Client: My target is a PIN domain-containing protein from a Micrarchaeota archaeon. The site spans several helices and neighbouring loops, and my binder is a nanobody.

Target: MYFLDTYAMIEYLRGNRKAEKIIENGDFCTSDYQLMELYYISLREQGENRAEEYFEAFAIAKVSIPERTLKNAMKMRLEFQNKGKNISYVDAIGYAYSLENGMEFVTGDAAFAGLGNVENISR

Starting nanobody: EVQLVESGGGLVQTGGSLRLSCTASGSLSLFIIIGWYRQVPGTQYELVAGISSAGRTKYEDSVKGRFTISRDNAKNTLYLQMNSLKPEDTGMYYCAGLEKRGVPLSWGQGTQVTVSS

In silico complex, binder last:
Amino acid sequence: MYFLDTYAMIEYLRGNRKAEKIIENGDFCTSDYQLMELYYISLREQGENRAEEYFEAFAIAKVSIPERTLKNAMKMRLEFQNKGKNISYVDAIGYAYSLENGMEFVTGDAAFAGLGNVENISR
Amino acid sequence: EVQLVESGGGLVQTGGSLRLSCTASGSLSLFIIIGWYRQVPGTQYELVAGISSAGRTKYEDSVKGRFTISRDNAKNTLYLQMNSLKPEDTGMYYCAGLEKRGVPLSWGQGTQVTVSS
Repeated sequence: MYFLDTYAMIEYLRGNRKAEKIIENGDFCTSDYQLMELYYISLREQGENRAEEYFEAFAIAKVSIPERTLKNAMKMRLEFQNKGKNISYVDAIGYAYSLENGMEFVTGDAAFAGLGNVENISR
Repeated sequence: EVQLVESGGGLVQTGGSLRLSCTASGSLSLFIIIGWYRQVPGTQYELVAGISSAGRTKYEDSVKGRFTISRDNAKNTLYLQMNSLKPEDTGMYYCAGLEKRGVPLSWGQGTQVTVSS
């Protein structure tokens, strides 16, 4: 089971073969927080019509994030910062949810390098 | 492109049941996720239920325990069993799916569900 960060969804939309393989069985999810970022990036770069299409395409795999997961994500973000790594709020949420649910967190961010349950797609 | 055709909508009383069907022109296995959206005219689409090619199901909170999504690959048909219907369930129901490398979603034409009080 994979949790897609925003970069993973964008790379899928760009035709990245590694991203396509990860989602090919439909065994993936994401959240409103990642979808919010996807919508913003798509709106900025390609306009409202395209942003709506991309949002709809991934909203079919949306999961709800529990309040306790949001709090845990912020604790984890602080832990990363204390180690000199600055991750976004949204990445922290996706990572925390992935850990709590035994999922692989799919990202391209080097801040997650060497961590368990992380699938890196930046190549 | 795989075409999707919905059927089974209609008028039903509060507390009643309907079963929606969505037939694909090709194999349902071409979809990595397929599901049901609904819309009241002039509003945004709302995901109702989805099922992945691996069989994992997902439901919108307001329909959990009342609606059941299923598929029959031999018949190339996706189903939505809707029980304990409420007036708030009224809307146009669309079958929609994400194909491999298929963005935007493939959409059907919709089937109307009307729940009277």

Consultant: Every structure and every effect on binding here is computed, based on how a prediction model judges the interface, and none is measured. Numbering runs sequentially along each chain, without an antibody scheme. Each round mutates the working design, the best nanobody so far, and is compared with it.

Client: How do S52->H and L98->V affect recognition of the target?

Consultant: Predicted recognition suffers greatly. Beforehand, binder S52 in CDR2 rests against target G26, while L98 in CDR3 only grazes target Y12, F28 and A57. The variant cannot be placed reliably, so there are no new contacts to interpret, and neither mutation can be singled out. The starting design stays.

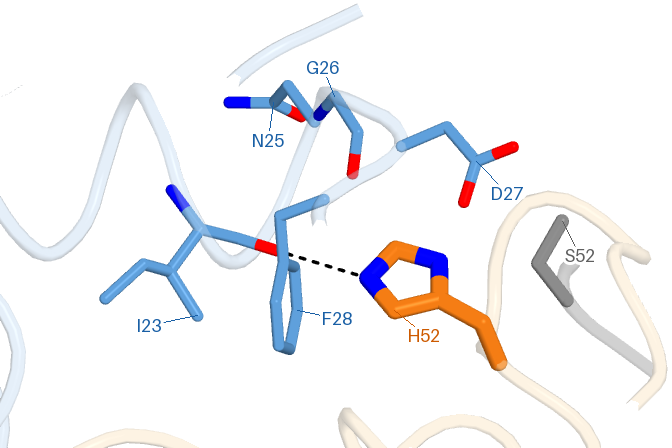
S52->H near target I23, N25, G26, D27 and F28, with the old side chain gray, the new one orange and target residues blue. Each close-up shows one of several predicted models, with close polar atoms joined by dashes; a bond that most other predictions lack is treated as absent in the text.

Client: How would you classify I34->T with R101->G?

Consultant: Neutral for predicted affinity. Binder position 34 in CDR1 just brushes target I60 either way. In CDR3, G101 trades arginine's faint contacts for a backbone hydrogen bond to target Y12, but binder A54 and K58 lose hydrogen bonds to the target backbone. The gain and losses may cancel, and neither mutation is kept.

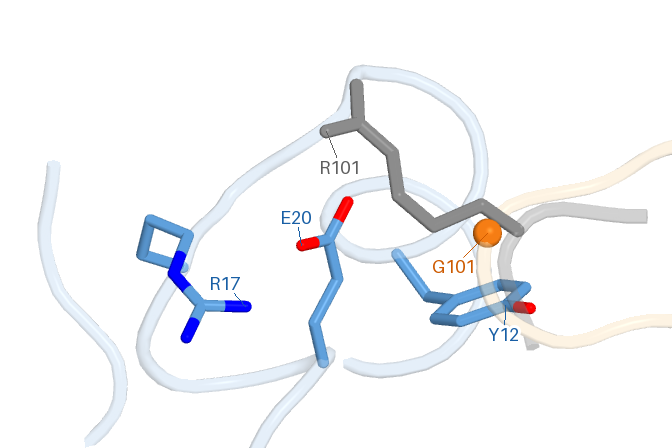
R101->G beside target Y12, R17 and E20.

Client: Would I32->L with L105->V be a step backward?

Consultant: More like standing still, the prediction says. In CDR1, L32 keeps isoleucine's contacts with target I23, E24 and F28 and adds Y12. In CDR3, the shorter V105 lies against target E53 instead of E56 and A57. Binder I33 gains packing, but S53 and A54 lose their hydrogen bonds to target N25. It looks like an even trade, and the pair is dropped.

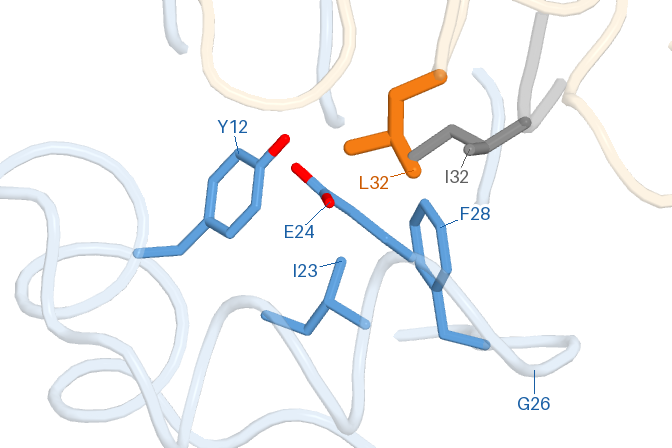
I32->L among target Y12, I23, E24, G26 and F28.

Client: What does K58->N do to affinity?

Consultant: It raises predicted affinity. Binder K58 in CDR2 hydrogen-bonds to the backbone of target K62, whereas N58 reaches the backbones of both I60 and K62. A short amide that can both donate and accept hydrogen bonds plausibly suits this exposed backbone better than a long, flexible lysine. Binder Y37 and D61 also gain hydrogen bonds, to target I60 and S64 respectively, though some contact with target N25 and G26 goes. N58 enters the working design.

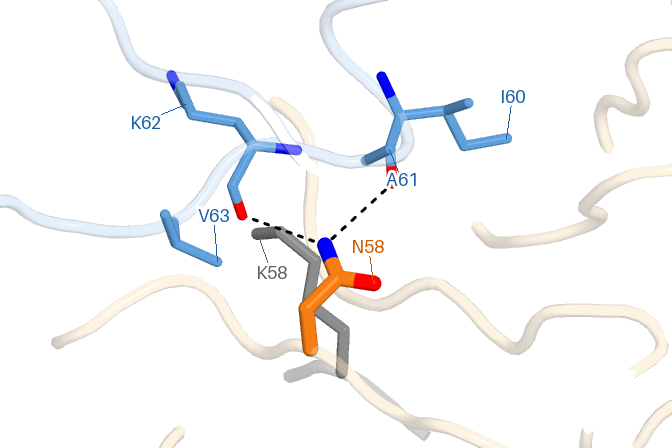
K58->N alongside target I60, A61, K62 and V63.

Client: Can R56->H with P104->N be regarded as beneficial?

Consultant: No, it is predicted to be detrimental. In CDR2, H56 leans on target M1 just as arginine does. In CDR3, proline's packing against target E53 fades to a glancing contact with N104, and neighbouring binder V103 loses its hold on target Y54 and A57. The rigid proline may help shape this loop, though the round doesn't isolate it. Both are discarded.

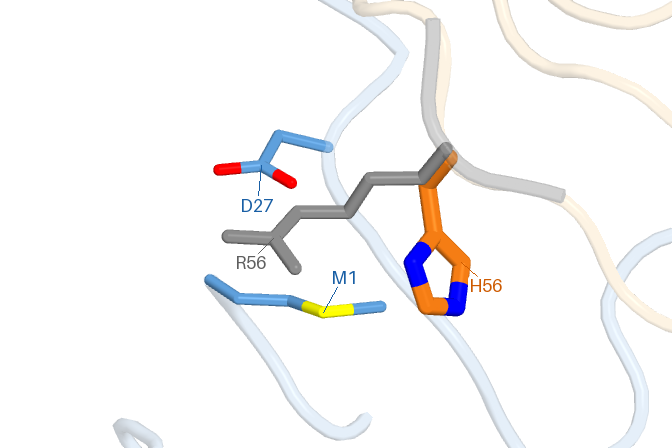
R56->H next to target M1 and D27.

Client: Your verdict on R56->G with R101->Y?

Consultant: Detrimental, as modelled. Binder G56 makes a backbone hydrogen bond to target D27 but has no side chain to cover M1. Binder Y101, despite its large ring, only skims target Y12, E20 and E24, and V103 comes away from target L13 and A57. New polar contact apparently fails to repay the lost packing, so the working design stands.

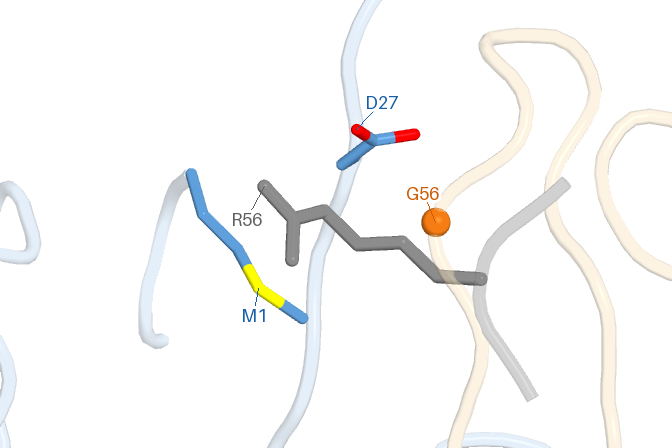
R56->G with target M1 and D27.

Client: Could you help me understand the effect of V103->W on recognition?

Consultant: Recognition is expected to suffer. Binder V103 nestles against target L13, Y54 and A57. Tryptophan retains target L13 and Y54 but exchanges A57 for the charged R50 and E53. My inference is that this hydrophobic spot suits a compact side chain, and the big ring spills onto its polar rim. Valine stays.

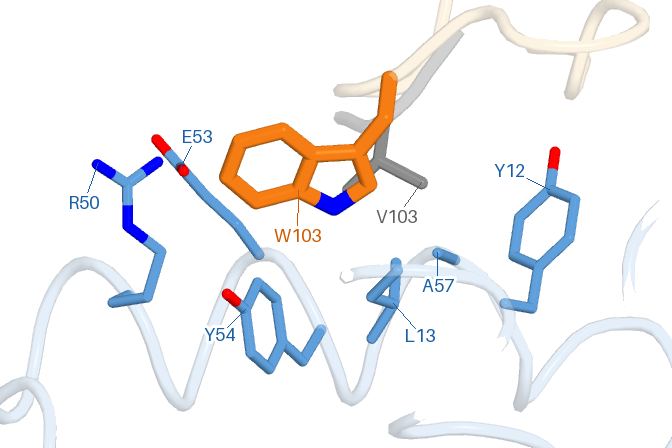
V103->W amid target Y12, L13, R50, E53, Y54 and A57.

Client: Is S52->L with R56->K affinity-enhancing, affinity-reducing or neutral?

Consultant: Affinity-reducing, by prediction. Binder S52 hydrogen-bonds to the backbone of target G26, while L52 instead presses on target F28, I60 and A61. Binder K56 makes only light contacts, giving up arginine's packing against target M1. The nanobody shifts, and its framework Y37 loses both packing and a hydrogen bond with target I60. Leucine's contacts look chemically reasonable, but its effect cannot be separated from lysine's. Neither is kept.

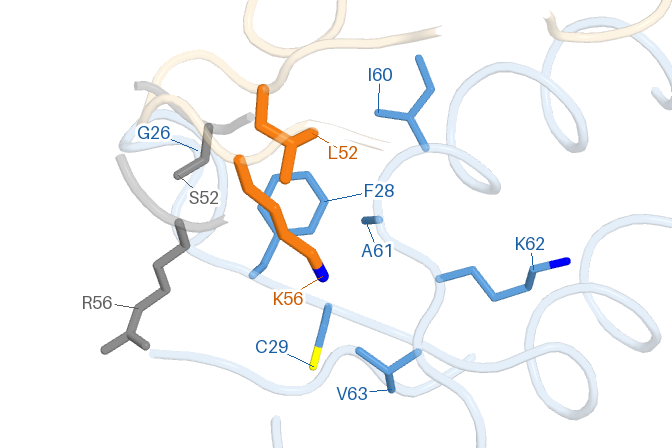
S52->L and R56->K near target G26, F28, I60, A61 and K62.

Client: Would G50->D with N58->T set the binder back?

Consultant: Yes, predicted binding worsens sharply. Binder G50 in CDR2 sits just within reach of target I60, and N58 supplies hydrogen bonds to the target backbone. The variant has no trustworthy placement. A charge beside a hydrophobic residue could be costly, as could losing the amide, but both ideas are conjecture. The pair is rejected.

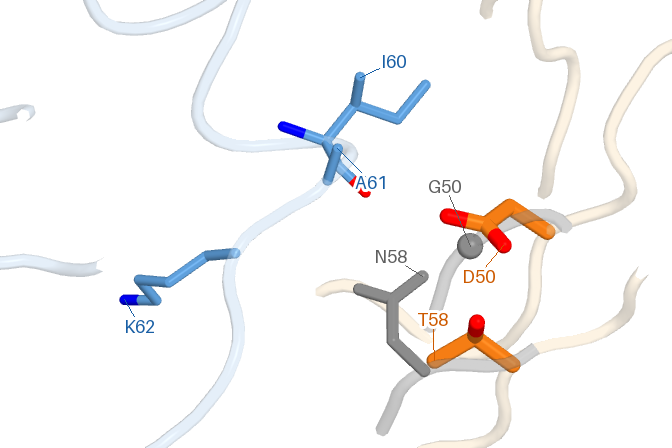
G50->D and N58->T with target I60, A61 and K62.

Client: What happens to affinity with N58->V and G102->K?

Consultant: Computed affinity falls. Valine's side chain cannot hydrogen-bond, so binder position 58 surrenders its links to target I60 and K62 and merely brushes I60. In CDR3, G102 grazes target Y12, while K102 finds no lasting partner. The missing amide is a likely cause, given its benefit when introduced alone, though lysine may contribute. The working design is unchanged.

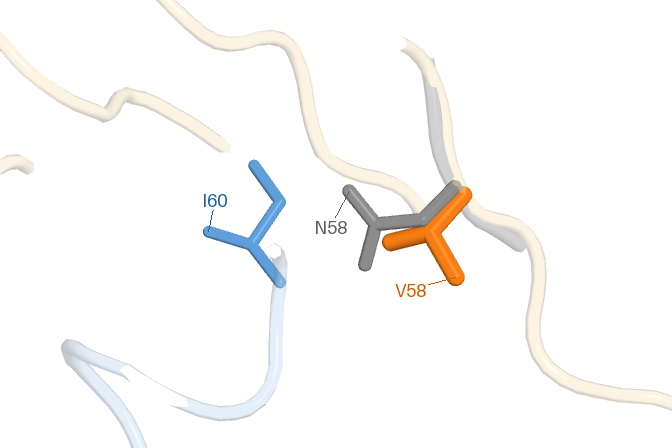
N58->V beside target I60, with the old binder laid onto the new pose.

Client: Are I32->L and V103->P beneficial for engaging the target?

Consultant: Yes, the pair is predicted to be beneficial. Binder position 32 moves from target I23, E24 and F28 to E24, N25 and G26. Binder P103 covers the same target residues as valine: L13, Y54 and A57. These contacts don't readily explain the gain. Proline may steady CDR3, but it is never tried alone. Both join the working design.

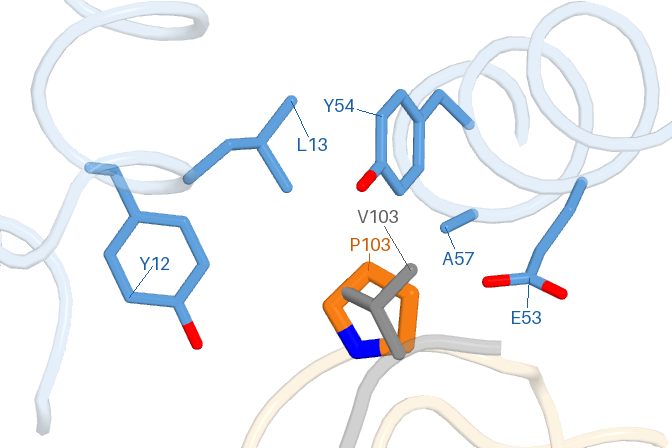
V103->P among target Y12, L13, E53, Y54 and A57.

Client: Verdict on I33->L with S52->V?

Consultant: Strongly beneficial, in the prediction. In CDR1, L33 keeps target F28 and I60 and exchanges A61 for A57 and F58. Binder S52 hardly reaches target G26 by now, whereas V52 settles against target F28, I60 and A61. The nanobody repositions, bringing its L32 onto target Y12 and moving Y37 from target I60 to E56. The two new side chains seem to cover the hydrophobic patch around target F28 and I60 jointly, so the credit is shared. Both carry forward.

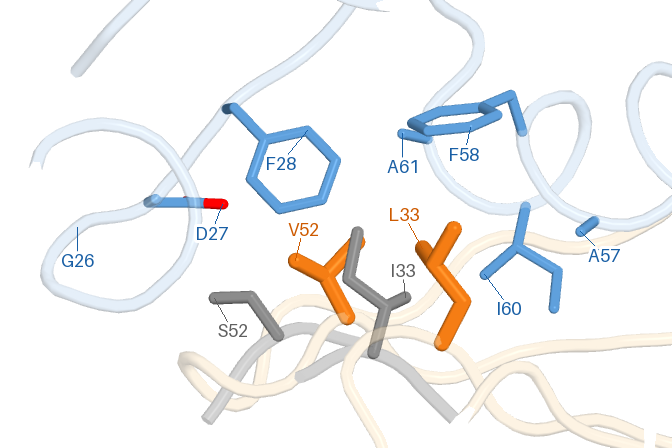
I33->L and S52->V near target G26, F28, A57, F58, I60 and A61.

Client: How does recognition respond to G35->R with I51->T?

Consultant: Modelled recognition deteriorates badly. Binder G35 in CDR1 and I51 in CDR2 each have only marginal contact with target I60, and the variant yields no dependable complex. Arginine may not fit where glycine sits, or threonine may weaken the nanobody's own core, but the contacts cannot tell us. Neither is adopted.

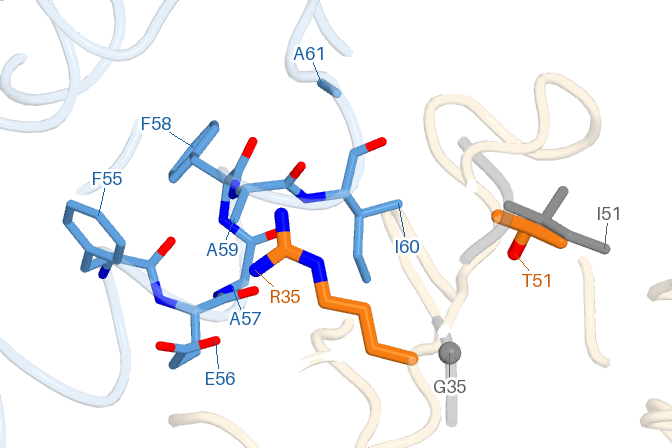
G35->R and I51->T laid onto the earlier pose, beside target F55 through A61.

Client: Which class does V52->W with L105->R fall into?

Consultant: Strongly affinity-reducing, as computed. Binder W52 retains target F28 and I60 and swaps A61 for A57 and F58. Binder R105 replaces leucine's packing against target E53 and A57 with a backbone hydrogen bond to E53 and a salt bridge to E56. However, the pose changes, and binder L32 loses target I23, E24 and F28. The larger side chains may win local contacts at CDR1's expense. Both are dropped.

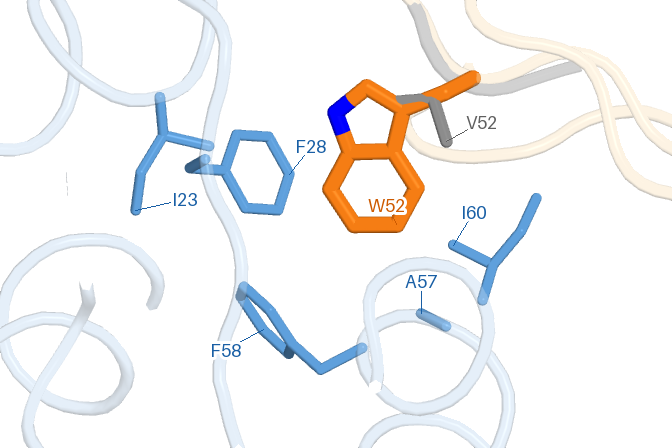
V52->W near target I23, F28, A57, F58 and I60, with the old binder laid onto the new pose.

Client: Would I51->V with K100->Y be a step backward?

Consultant: Yes, binding is predicted to worsen. Binder position 51 still scarcely meets target I60, and Y100 in CDR3 lies against target E24 as lysine does, while binder L32 loses that same partner. Lysine's positive charge may suit the glutamate better, although no salt bridge appears and the contacts explain little. The working design stays.

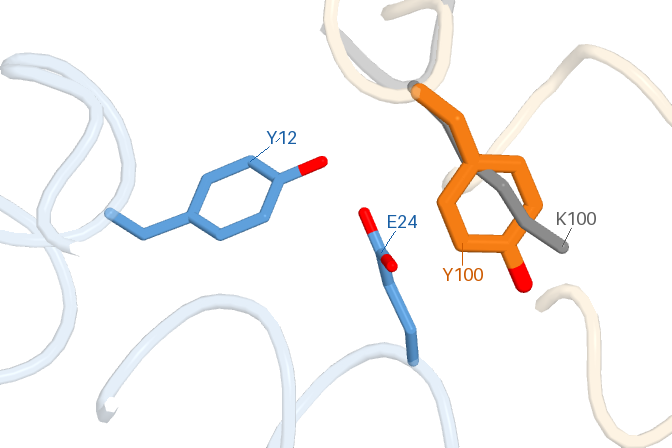
K100->Y beside target Y12 and E24.

Client: What do L32->I and G50->E do to affinity?

Consultant: They lower predicted affinity greatly. Binder L32 spans target Y12, I23, E24 and F28 beforehand, and G50 lies near target I60. Afterwards, no convincing arrangement emerges. Since earlier designs dock with I32, I suspect the glutamate's size or charge, without proof. Neither carries forward.

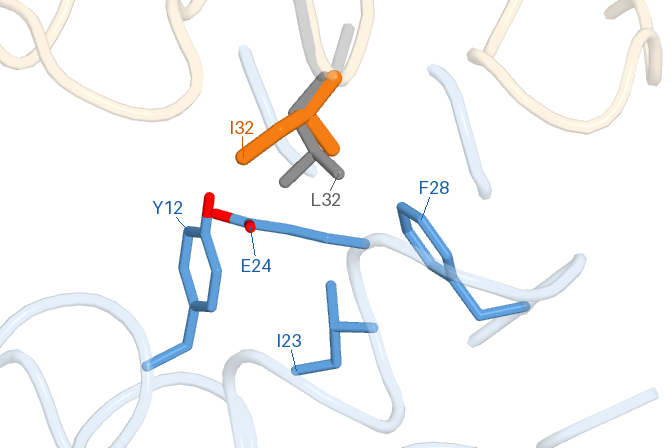
L32->I laid onto the earlier pose, among target Y12, I23, E24 and F28.

Client: Can G50->I with V52->F be counted as beneficial?

Consultant: No, it is predicted to be highly detrimental. Binder I50, like glycine, makes only faint contact around target I60. Binder F52 keeps target F28 and A61 but trades I60 for D27. The nanobody shifts, L33 leaves target A57 and F58, and Y37 loses its hydrogen bond to target E56. Even uncharged bulk seems to disturb the fit, though either mutation could be responsible. Both are rejected.

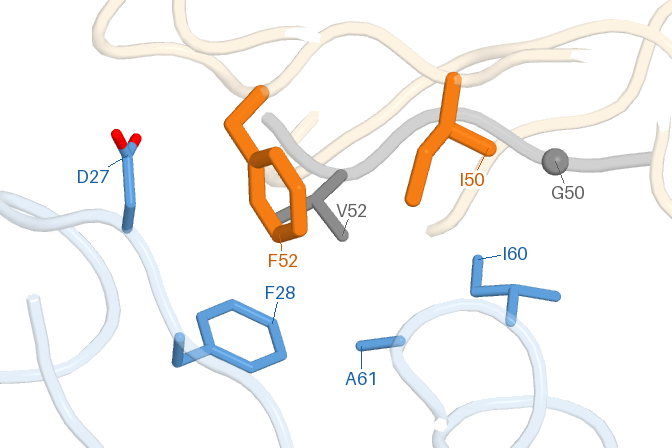
G50->I and V52->F with target D27, F28, I60 and A61.

Client: Which design comes out best overall?

Consultant: The one carrying I32->L, I33->L, S52->V, K58->N and V103->P. Its predicted binding is far better than the starting design's, and its interface is modelled with confidence.

Final nanobody: EVQLVESGGGLVQTGGSLRLSCTASGSLSLFLLIGWYRQVPGTQYELVAGIVSAGRTNYEDSVKGRFTISRDNAKNTLYLQMNSLKPEDTGMYYCAGLEKRGPPLSWGQGTQVTVSS

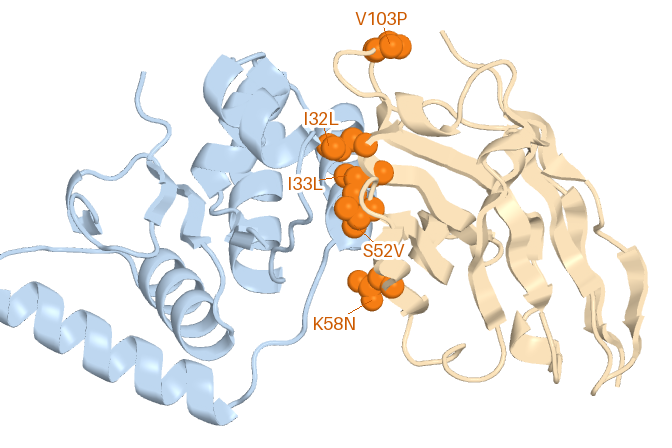
The whole final complex, with the target pale blue, the binder pale orange and side chains that differ from the start as orange spheres.

Client: So what does this target want from a binder?

Consultant: The predictions favor modestly sized aliphatic side chains over the patch around target F28 and I60. Binder L33 and V52 cover its centre, L32 extends to target Y12 and I23, and L47, L98 and L105 line the helix bearing target A57.

Around that patch, they favor polar groups that meet the target's backbone: binder N58 for target I60 and K62, and binder Y37 for target E56. Binder R56 adds a salt bridge to target D27, and K100 rests against target E24. At binder position 103, compact residues fare better than tryptophan, although P103 is not a main contact in the final pose.

They disfavor aromatic bulk at binder position 52, replacing R56 or N58, and adding side chains at G35 or G50. Most of those warnings come from paired mutations, so the blame is tentative. Judge each new contact by what the rest of the interface gives up for it.